A patch of protein surface rich in polar loops is an awkward thing to grip. Its amides, carboxylates and exposed backbone are already well served by water, so a binder has to make up for the hydrogen bonds it displaces. That is the problem posed by this site on a macro domain-containing protein, approached here with a 74-residue minibinder.

Target sequence: MIKIIDGDLLTSNTDIIAHQVNCKGAFNSGVAKAIRDYDVQVYKDYHSFCSINTPEQLLGSVRYFQSNIDARIYANLFAQKSYGYDGKQYTDINALRKCFENLKSYAVLENMSIAMPYKIGCVRGGANWEEVHQMIENIFYDCNVELWRLDKG

Starting binder: DRREIGIRIARAARKWLRENVESGSPRYRDHAELLKALFARVLKADDLDEANDLAGEAFSDVPDLVAFVKRQMA

Predicted structure:
């Protein structure tokens, strides 16, 4: 079942928190920055992993990290090579699909629930939400998924 | 392996919270903070018996959660 929940993703109760990451080793803004501020070890592991792999090796893959703060798994979905704030599309939709398929397989094997940002890949990444939402529905139809929508005043 | 025990307990507790407490509510946040504190203590425990005792103590005020976790751990 896929639910949309208003609130801060980090206040979820799922076994997995998934978010889209770049291949450049930066958690400088958005959900990634919030995760870095919450548990810097998630960032450090991600940064180290980026430093020893090429973007070609990273794109389409998922890096899992078990947090010692909250005992959750943070899934870093490598679905963009770089990042920017200029409105360009940075999300590689085929890589995102591969990441979601990997995440689905991982979660099903261990019977784990997933939280991810509402409009993942679509704000700074520039992808079309209707397309990404359909992809999520198709892949995660038999999973417990929460899409967290942060409502800023 | 006390880390693995702590992870299993946290997963069971999160499942219970998801099923019994509305996500984002004040009650949900109180339980989530307790769970984080518990996990940090379990990781620092000297042995597995202490880790199990810490887990039981932390959930003593929420007996429905304790019962659920025991069923999941069995």
């Amino acid at each position: 079942m896929i639910k949309i929940i208003d609130g801060d993703l980090l206040t979820s109760n799922t076994d997995i928190i998934a978010h889209q990451v770049n291949c450049k080793g930066a958690f400088n803004s958005g959900v990634a920055k919030a995760i870095r501020d919450y548990d810097v070890q998630v960032y450090k592991d991600y940064h180290s992993f980026c430093s020893i792999n090429t973007p070609e090796q990273l794109l389409g893959s998922v890096r899992y990290f078990q947090s010692n703060i909250d005992a959750r798994i943070y899934a870093n979905l490598f679905a963009q090579k770089s990042y920017g704030y200029d409105g360009k599309q940075y999300t590689d939709i085929n890589a995102l699909r591969k990441c979601f398929e990997n995440l689905k397989s991982y979660a099903v094997l261990e019977n784990m629930s997933i939280a991810m940002p509402y409009k993942i890949g679509c704000v700074r990444g520039g992808a079309n939400w209707e397309e990404v939402h359909q992809m999520i529905e198709n892949i995660f139809y038999d999973c417990n998924v929460e899409l967290w929508r942060l409502d800023k005043g | 392996d006390r880390r693995e025990i702590g992870i299993r307990i946290a997963r069971a507790a999160r499942k219970w919270l998801r099923e019994n407490v509305e996500s984002g509510s004040p009650r949900y946040r109180d339980h989530a903070e307790l769970l984080k504190a518990l996990f940090a203590r379990v990781l620092k425990a000297d042995d597995l018996d202490e880790a199990n005792d810490l887990a039981g103590e932390a959930f003593s005020d929420v007996p429905d959660l304790v019962a659920f976790v025991k069923r999941q751990m069995a």

All structures and outcomes here are computed predictions, and none has been tested in the lab.

At the start, the binder's first helix presents R3, I7, R11, R14, L17 and R18 to the target, while its second contributes Y28, K36 and F39. Each variant is made from, and compared with, the best design so far, called the template.

## K36D

Predicted affinity falls with K36D. In the template, this helix 2 lysine rests against the target's Y38 and D70. The variant cannot be placed reliably, but a short, negative side chain would plausibly be repelled by D70.

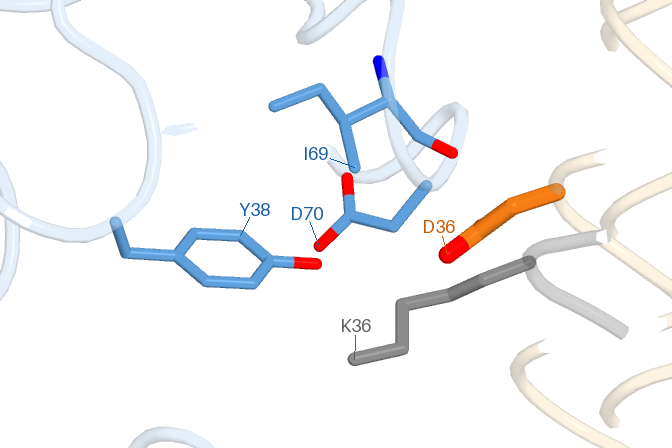
K36D beside target Y38, I69 and D70, with the old side chain in gray, the new one in orange and target residues in blue. These views use one predicted model apiece and draw its polar contacts as dashes; the description keeps to bonds found in a majority of the models.

## S23A

S23A, in the loop between these helices, is predicted to improve binding. Serine only grazes the target's I5 and E146, whereas alanine settles against I5, probably a better match for that nonpolar side chain. Elsewhere, binder R11 gains contact with target D15 and a hydrogen bond to the N111 backbone, and binder R18 meets target N13. This variant becomes the template.

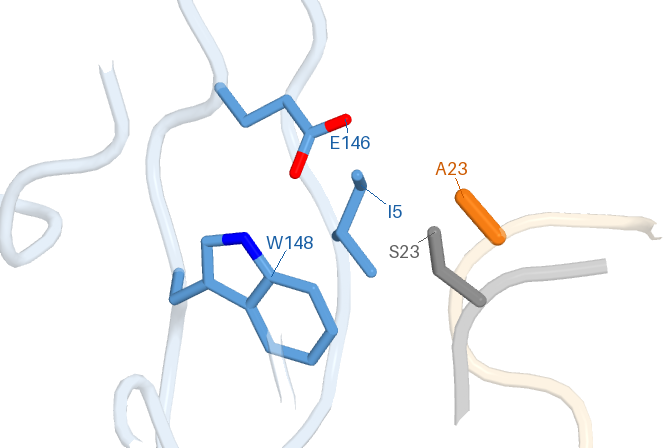
S23A with target I5, E146 and W148.

## A23M

With A23M, predicted affinity falls sharply. Alanine's contact with target I5 gives way to an uncertain binding arrangement. Methionine is also nonpolar, so its size is the likely problem.

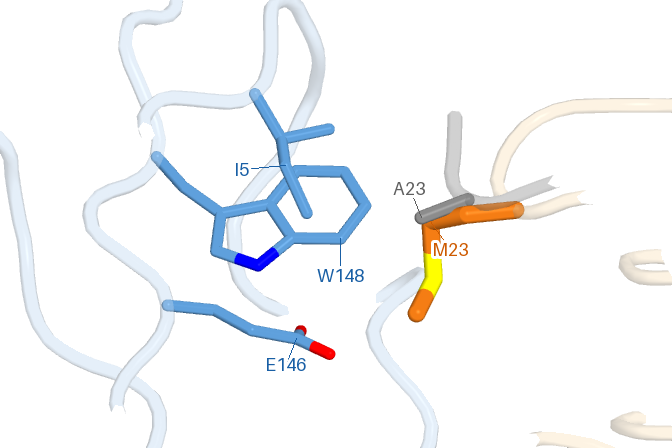
A23M near target I5, E146 and W148.

## R11Q

R11Q is predicted to impair binding. From helix 1, the arginine forms a salt bridge with target D15, hydrogen bonds to the backbone of E110 and N111, and lies against M112. Glutamine, shorter and neutral, merely brushes D15 and M112. Binder R3 also loses contact with target Q66, as does binder R18 with target N13.

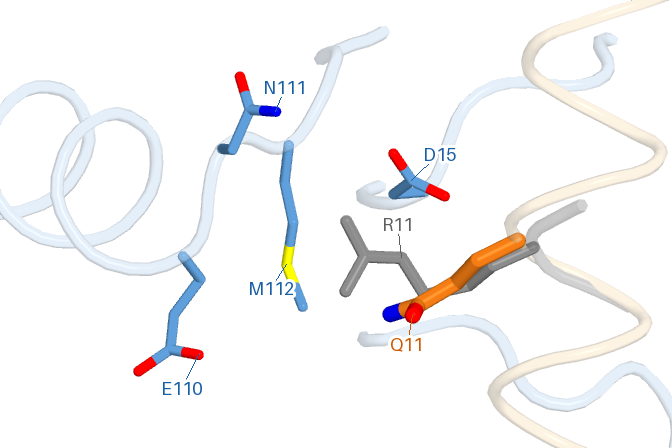
R11Q among target D15, E110, N111 and M112.

## R14Q/L35Q

R14Q/L35Q brings a large fall in predicted affinity. Binder R14, on helix 1, lies against target N13 and R72 and hydrogen bonds to the D70 backbone, while binder L35, on helix 2, hardly reaches N13. Removing the positive charge near R72 might look helpful, yet no dependable complex emerges. The lost arginine contacts may explain this, though the two mutations cannot be separated.

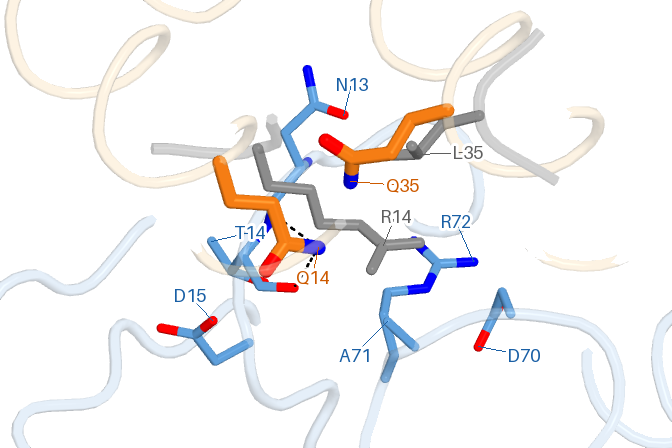
R14Q/L35Q with target residues including N13, D70 and R72.

## K36L/F39R

On helix 2, K36L/F39R is predicted to impair binding severely. In the template, K36 touches target Y38 and I69, and F39 covers the target's stretch from N68 to A71. The variant's position is unresolved. Trading a flat ring for a flexible, charged side chain could spoil the fit, but losing the lysine may also contribute.

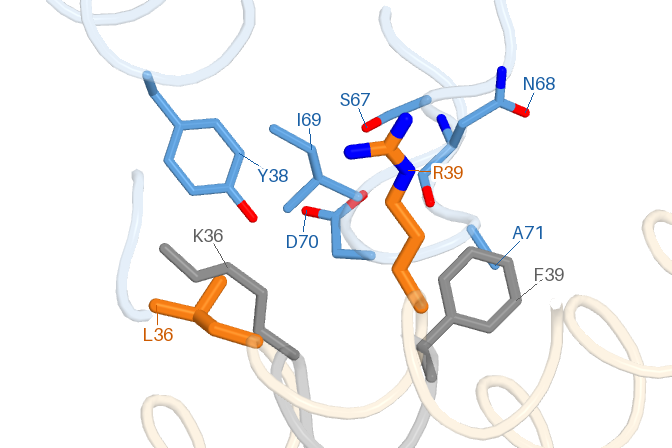
K36L/F39R beside target Y38 and S67 through A71.

## A10K

Predicted affinity falls steeply when helix 1 carries A10K. The alanine sits just within reach of target A71, and with lysine there is no trustworthy placement. A long side chain may not fit here, or its charge may be unwelcome near target R72. Even a residue with little contact can be hard to replace.

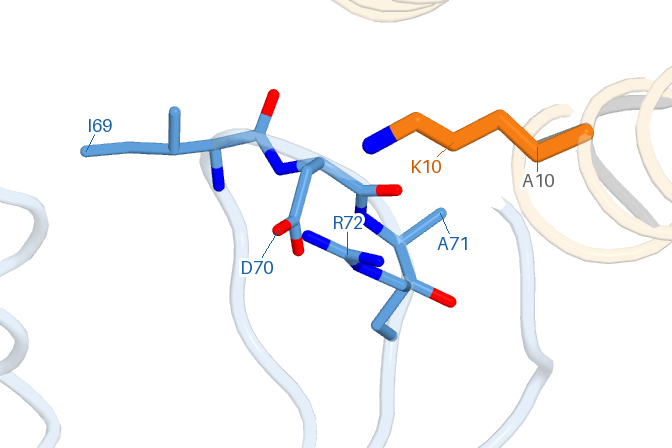
A10K laid onto the template's pose, with target I69, D70, A71 and R72.

## F39Y

F39Y leaves predicted affinity about where it was. Tyrosine covers the same target residues as phenylalanine, N68 through A71, which suggests that the ring does the work and the hydroxyl adds little. The template keeps F39.

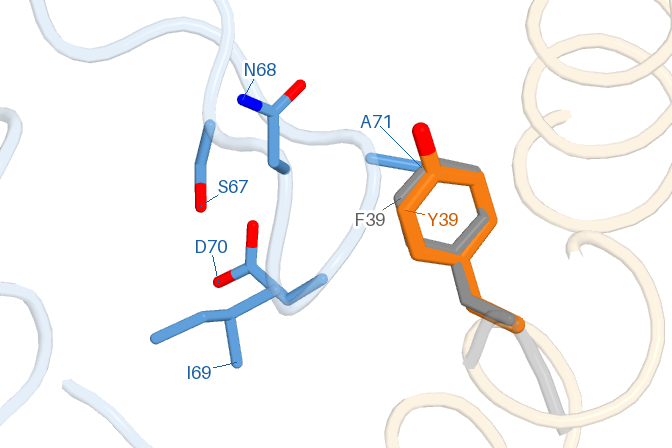
F39Y alongside target S67 through A71.

## R29T

Predicted affinity holds steady with R29T. Both side chains lean on target T11 from helix 2, so this contact appears to need neither arginine's length nor its charge. R29 stays.

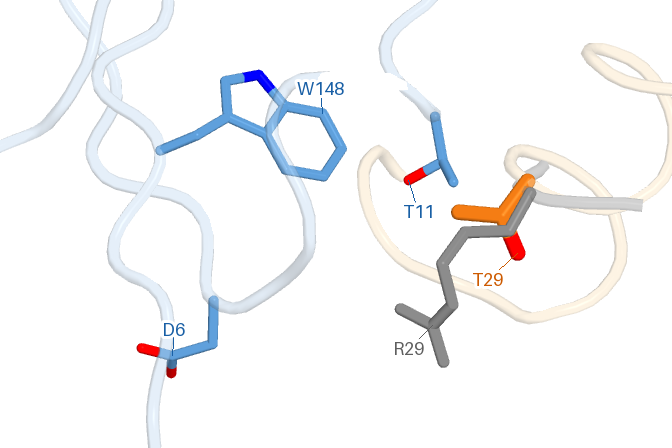
R29T with target D6, T11 and W148.

## L43F

L43F, further along helix 2, is predicted to impair binding. Phenylalanine makes fuller contact with target N68 than leucine does, but binder K36 loses touch with target I69. The larger ring may shift the helix, gaining one contact at the expense of another.

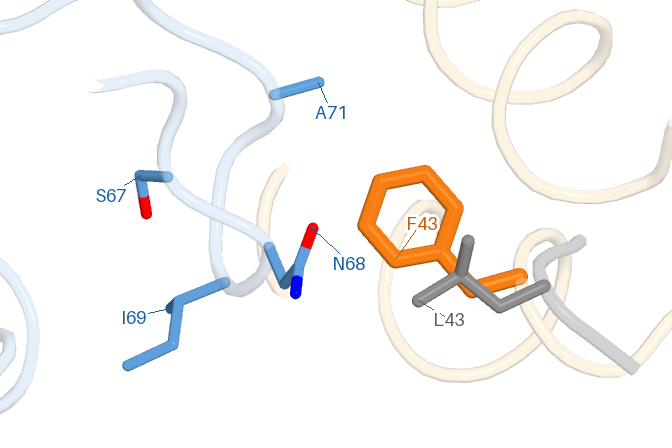
L43F near target S67, N68, I69 and A71.

## R11I

R11I sends predicted affinity far down. Isoleucine can reproduce neither the salt bridge to target D15 nor the hydrogen bonds to the E110 and N111 backbone, and the binder finds no well-defined seat. Together with the milder loss for glutamine, this suggests that the position rewards reach, hydrogen bonding and positive charge.

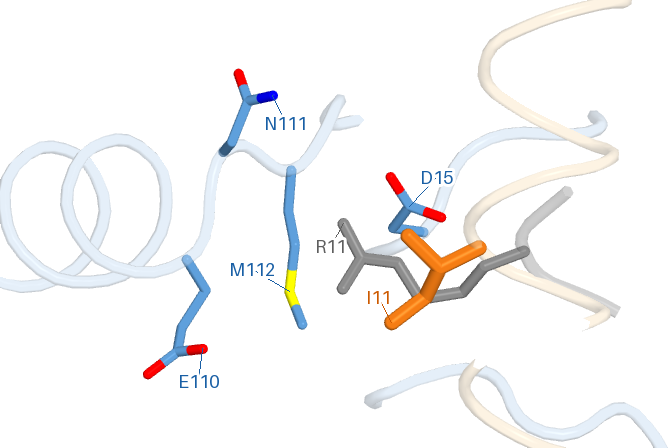
R11I among target D15, E110, N111 and M112.

## L34R/L35I

Predicted affinity rises with L34R/L35I, on helix 2. The contacts do not explain why: position 34 has no consistent target partner before or after, and position 35 still only skims target N13. Neither mutation can be credited alone, and both enter the template.

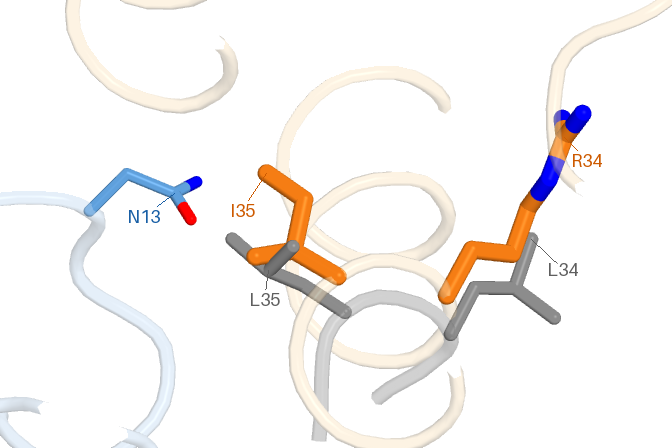
L34R/L35I with target N13.

## Y28S

Y28S is predicted to improve binding greatly. The helix 2 tyrosine lies against target S12, N13 and W148, and its side chain hydrogen bonds to the N13 backbone. Serine gives up that packing and bonds to the N13 side chain instead, while the bond from the binder's own backbone to N13 persists. A compact polar residue may let the helix sit more comfortably against this loop. S28 is carried forward.

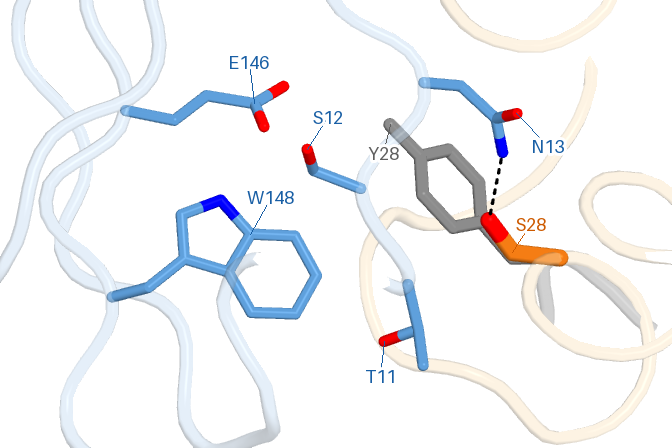
Y28S beside target residues including S12, N13 and W148.

## R14P/F39S

Combining mutations on both helices as R14P/F39S makes predicted affinity plunge. Proline cannot supply arginine's hydrogen bond to the target's D70 backbone and tends to disrupt helices, while serine lacks the ring that covers target N68 through A71. No reliable complex is modelled, and either change or both could be responsible.

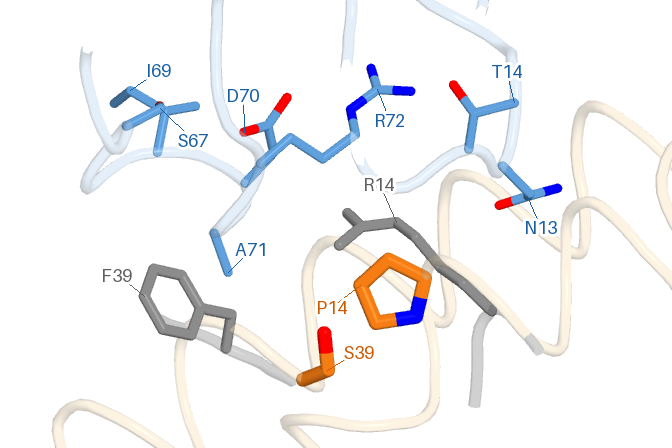
R14P/F39S laid onto the template's pose, with target residues including N13, I69, D70, A71 and R72.

## L17T

With L17T, on helix 1, predicted affinity rises. Leucine makes only glancing contact with target N13 in the current template, whereas threonine nestles against it. A smaller, more polar neighbour probably suits the asparagine, although no new hydrogen bond appears. T17 joins the template.

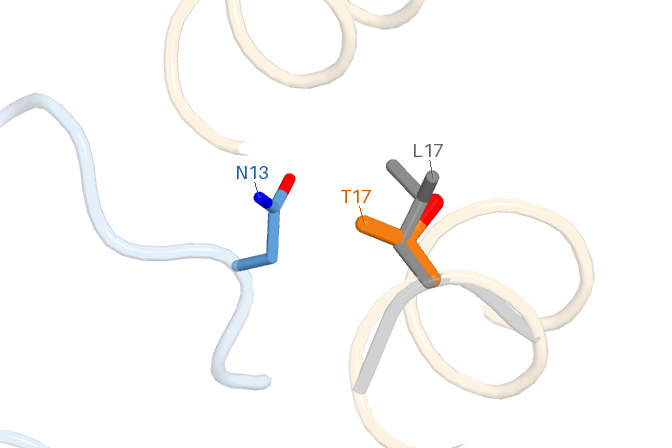
L17T next to target N13.

## G24S

The loop mutation G24S makes no appreciable difference to predicted affinity. Glycine lies at the fringe of target I5, D6 and W148, and serine is similarly marginal against I5 and D6. The template retains glycine.

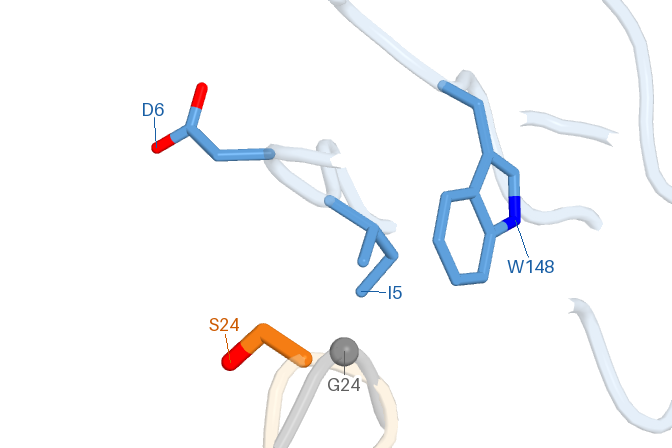
G24S near target I5, D6 and W148.

## What this target wants

The best design carries L17T/S23A/Y28S/L34R/L35I. Its predicted affinity is far above that of the starting binder, and its interface is modelled with confidence.

Final binder: DRREIGIRIARAARKWTRENVEAGSPRSRDHAERIKALFARVLKADDLDEANDLAGEAFSDVPDLVAFVKRQMA

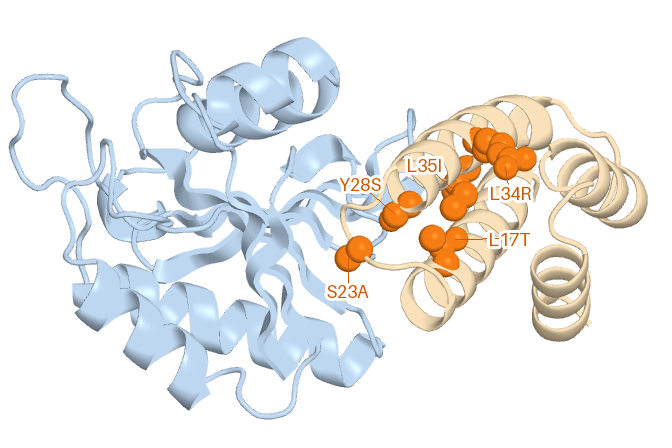
The whole final complex, with the target in pale blue, the binder in pale orange and side chains that differ from the start as orange spheres.

On helix 1, the predictions favor arginines that reach the target's polar groups. The clearest case is binder R11, which engages target D15 and the E110 and N111 backbone. Binder R14 bonds to the target's D70 backbone, though it is only changed alongside other mutations. Binder R3 and R18 add hydrogen bonds, and I7 rests on target Q66, but these positions are untested.

On helix 2, they favor an aromatic ring at 39 over target N68 through A71, and lysine rather than aspartate at 36, near target D70. Around target N13, small hydroxyl-bearing residues do well: serine at binder position 28 and threonine at 17. In the binder's loop, alanine at 23 suits target I5. Binder R34 and I35 are favored as a pair, for reasons that remain unclear.

The predictions argue against extra bulk at binder positions 10, 23 and 43, against giving up R11, and against the paired changes that remove R14 or the ring at 39.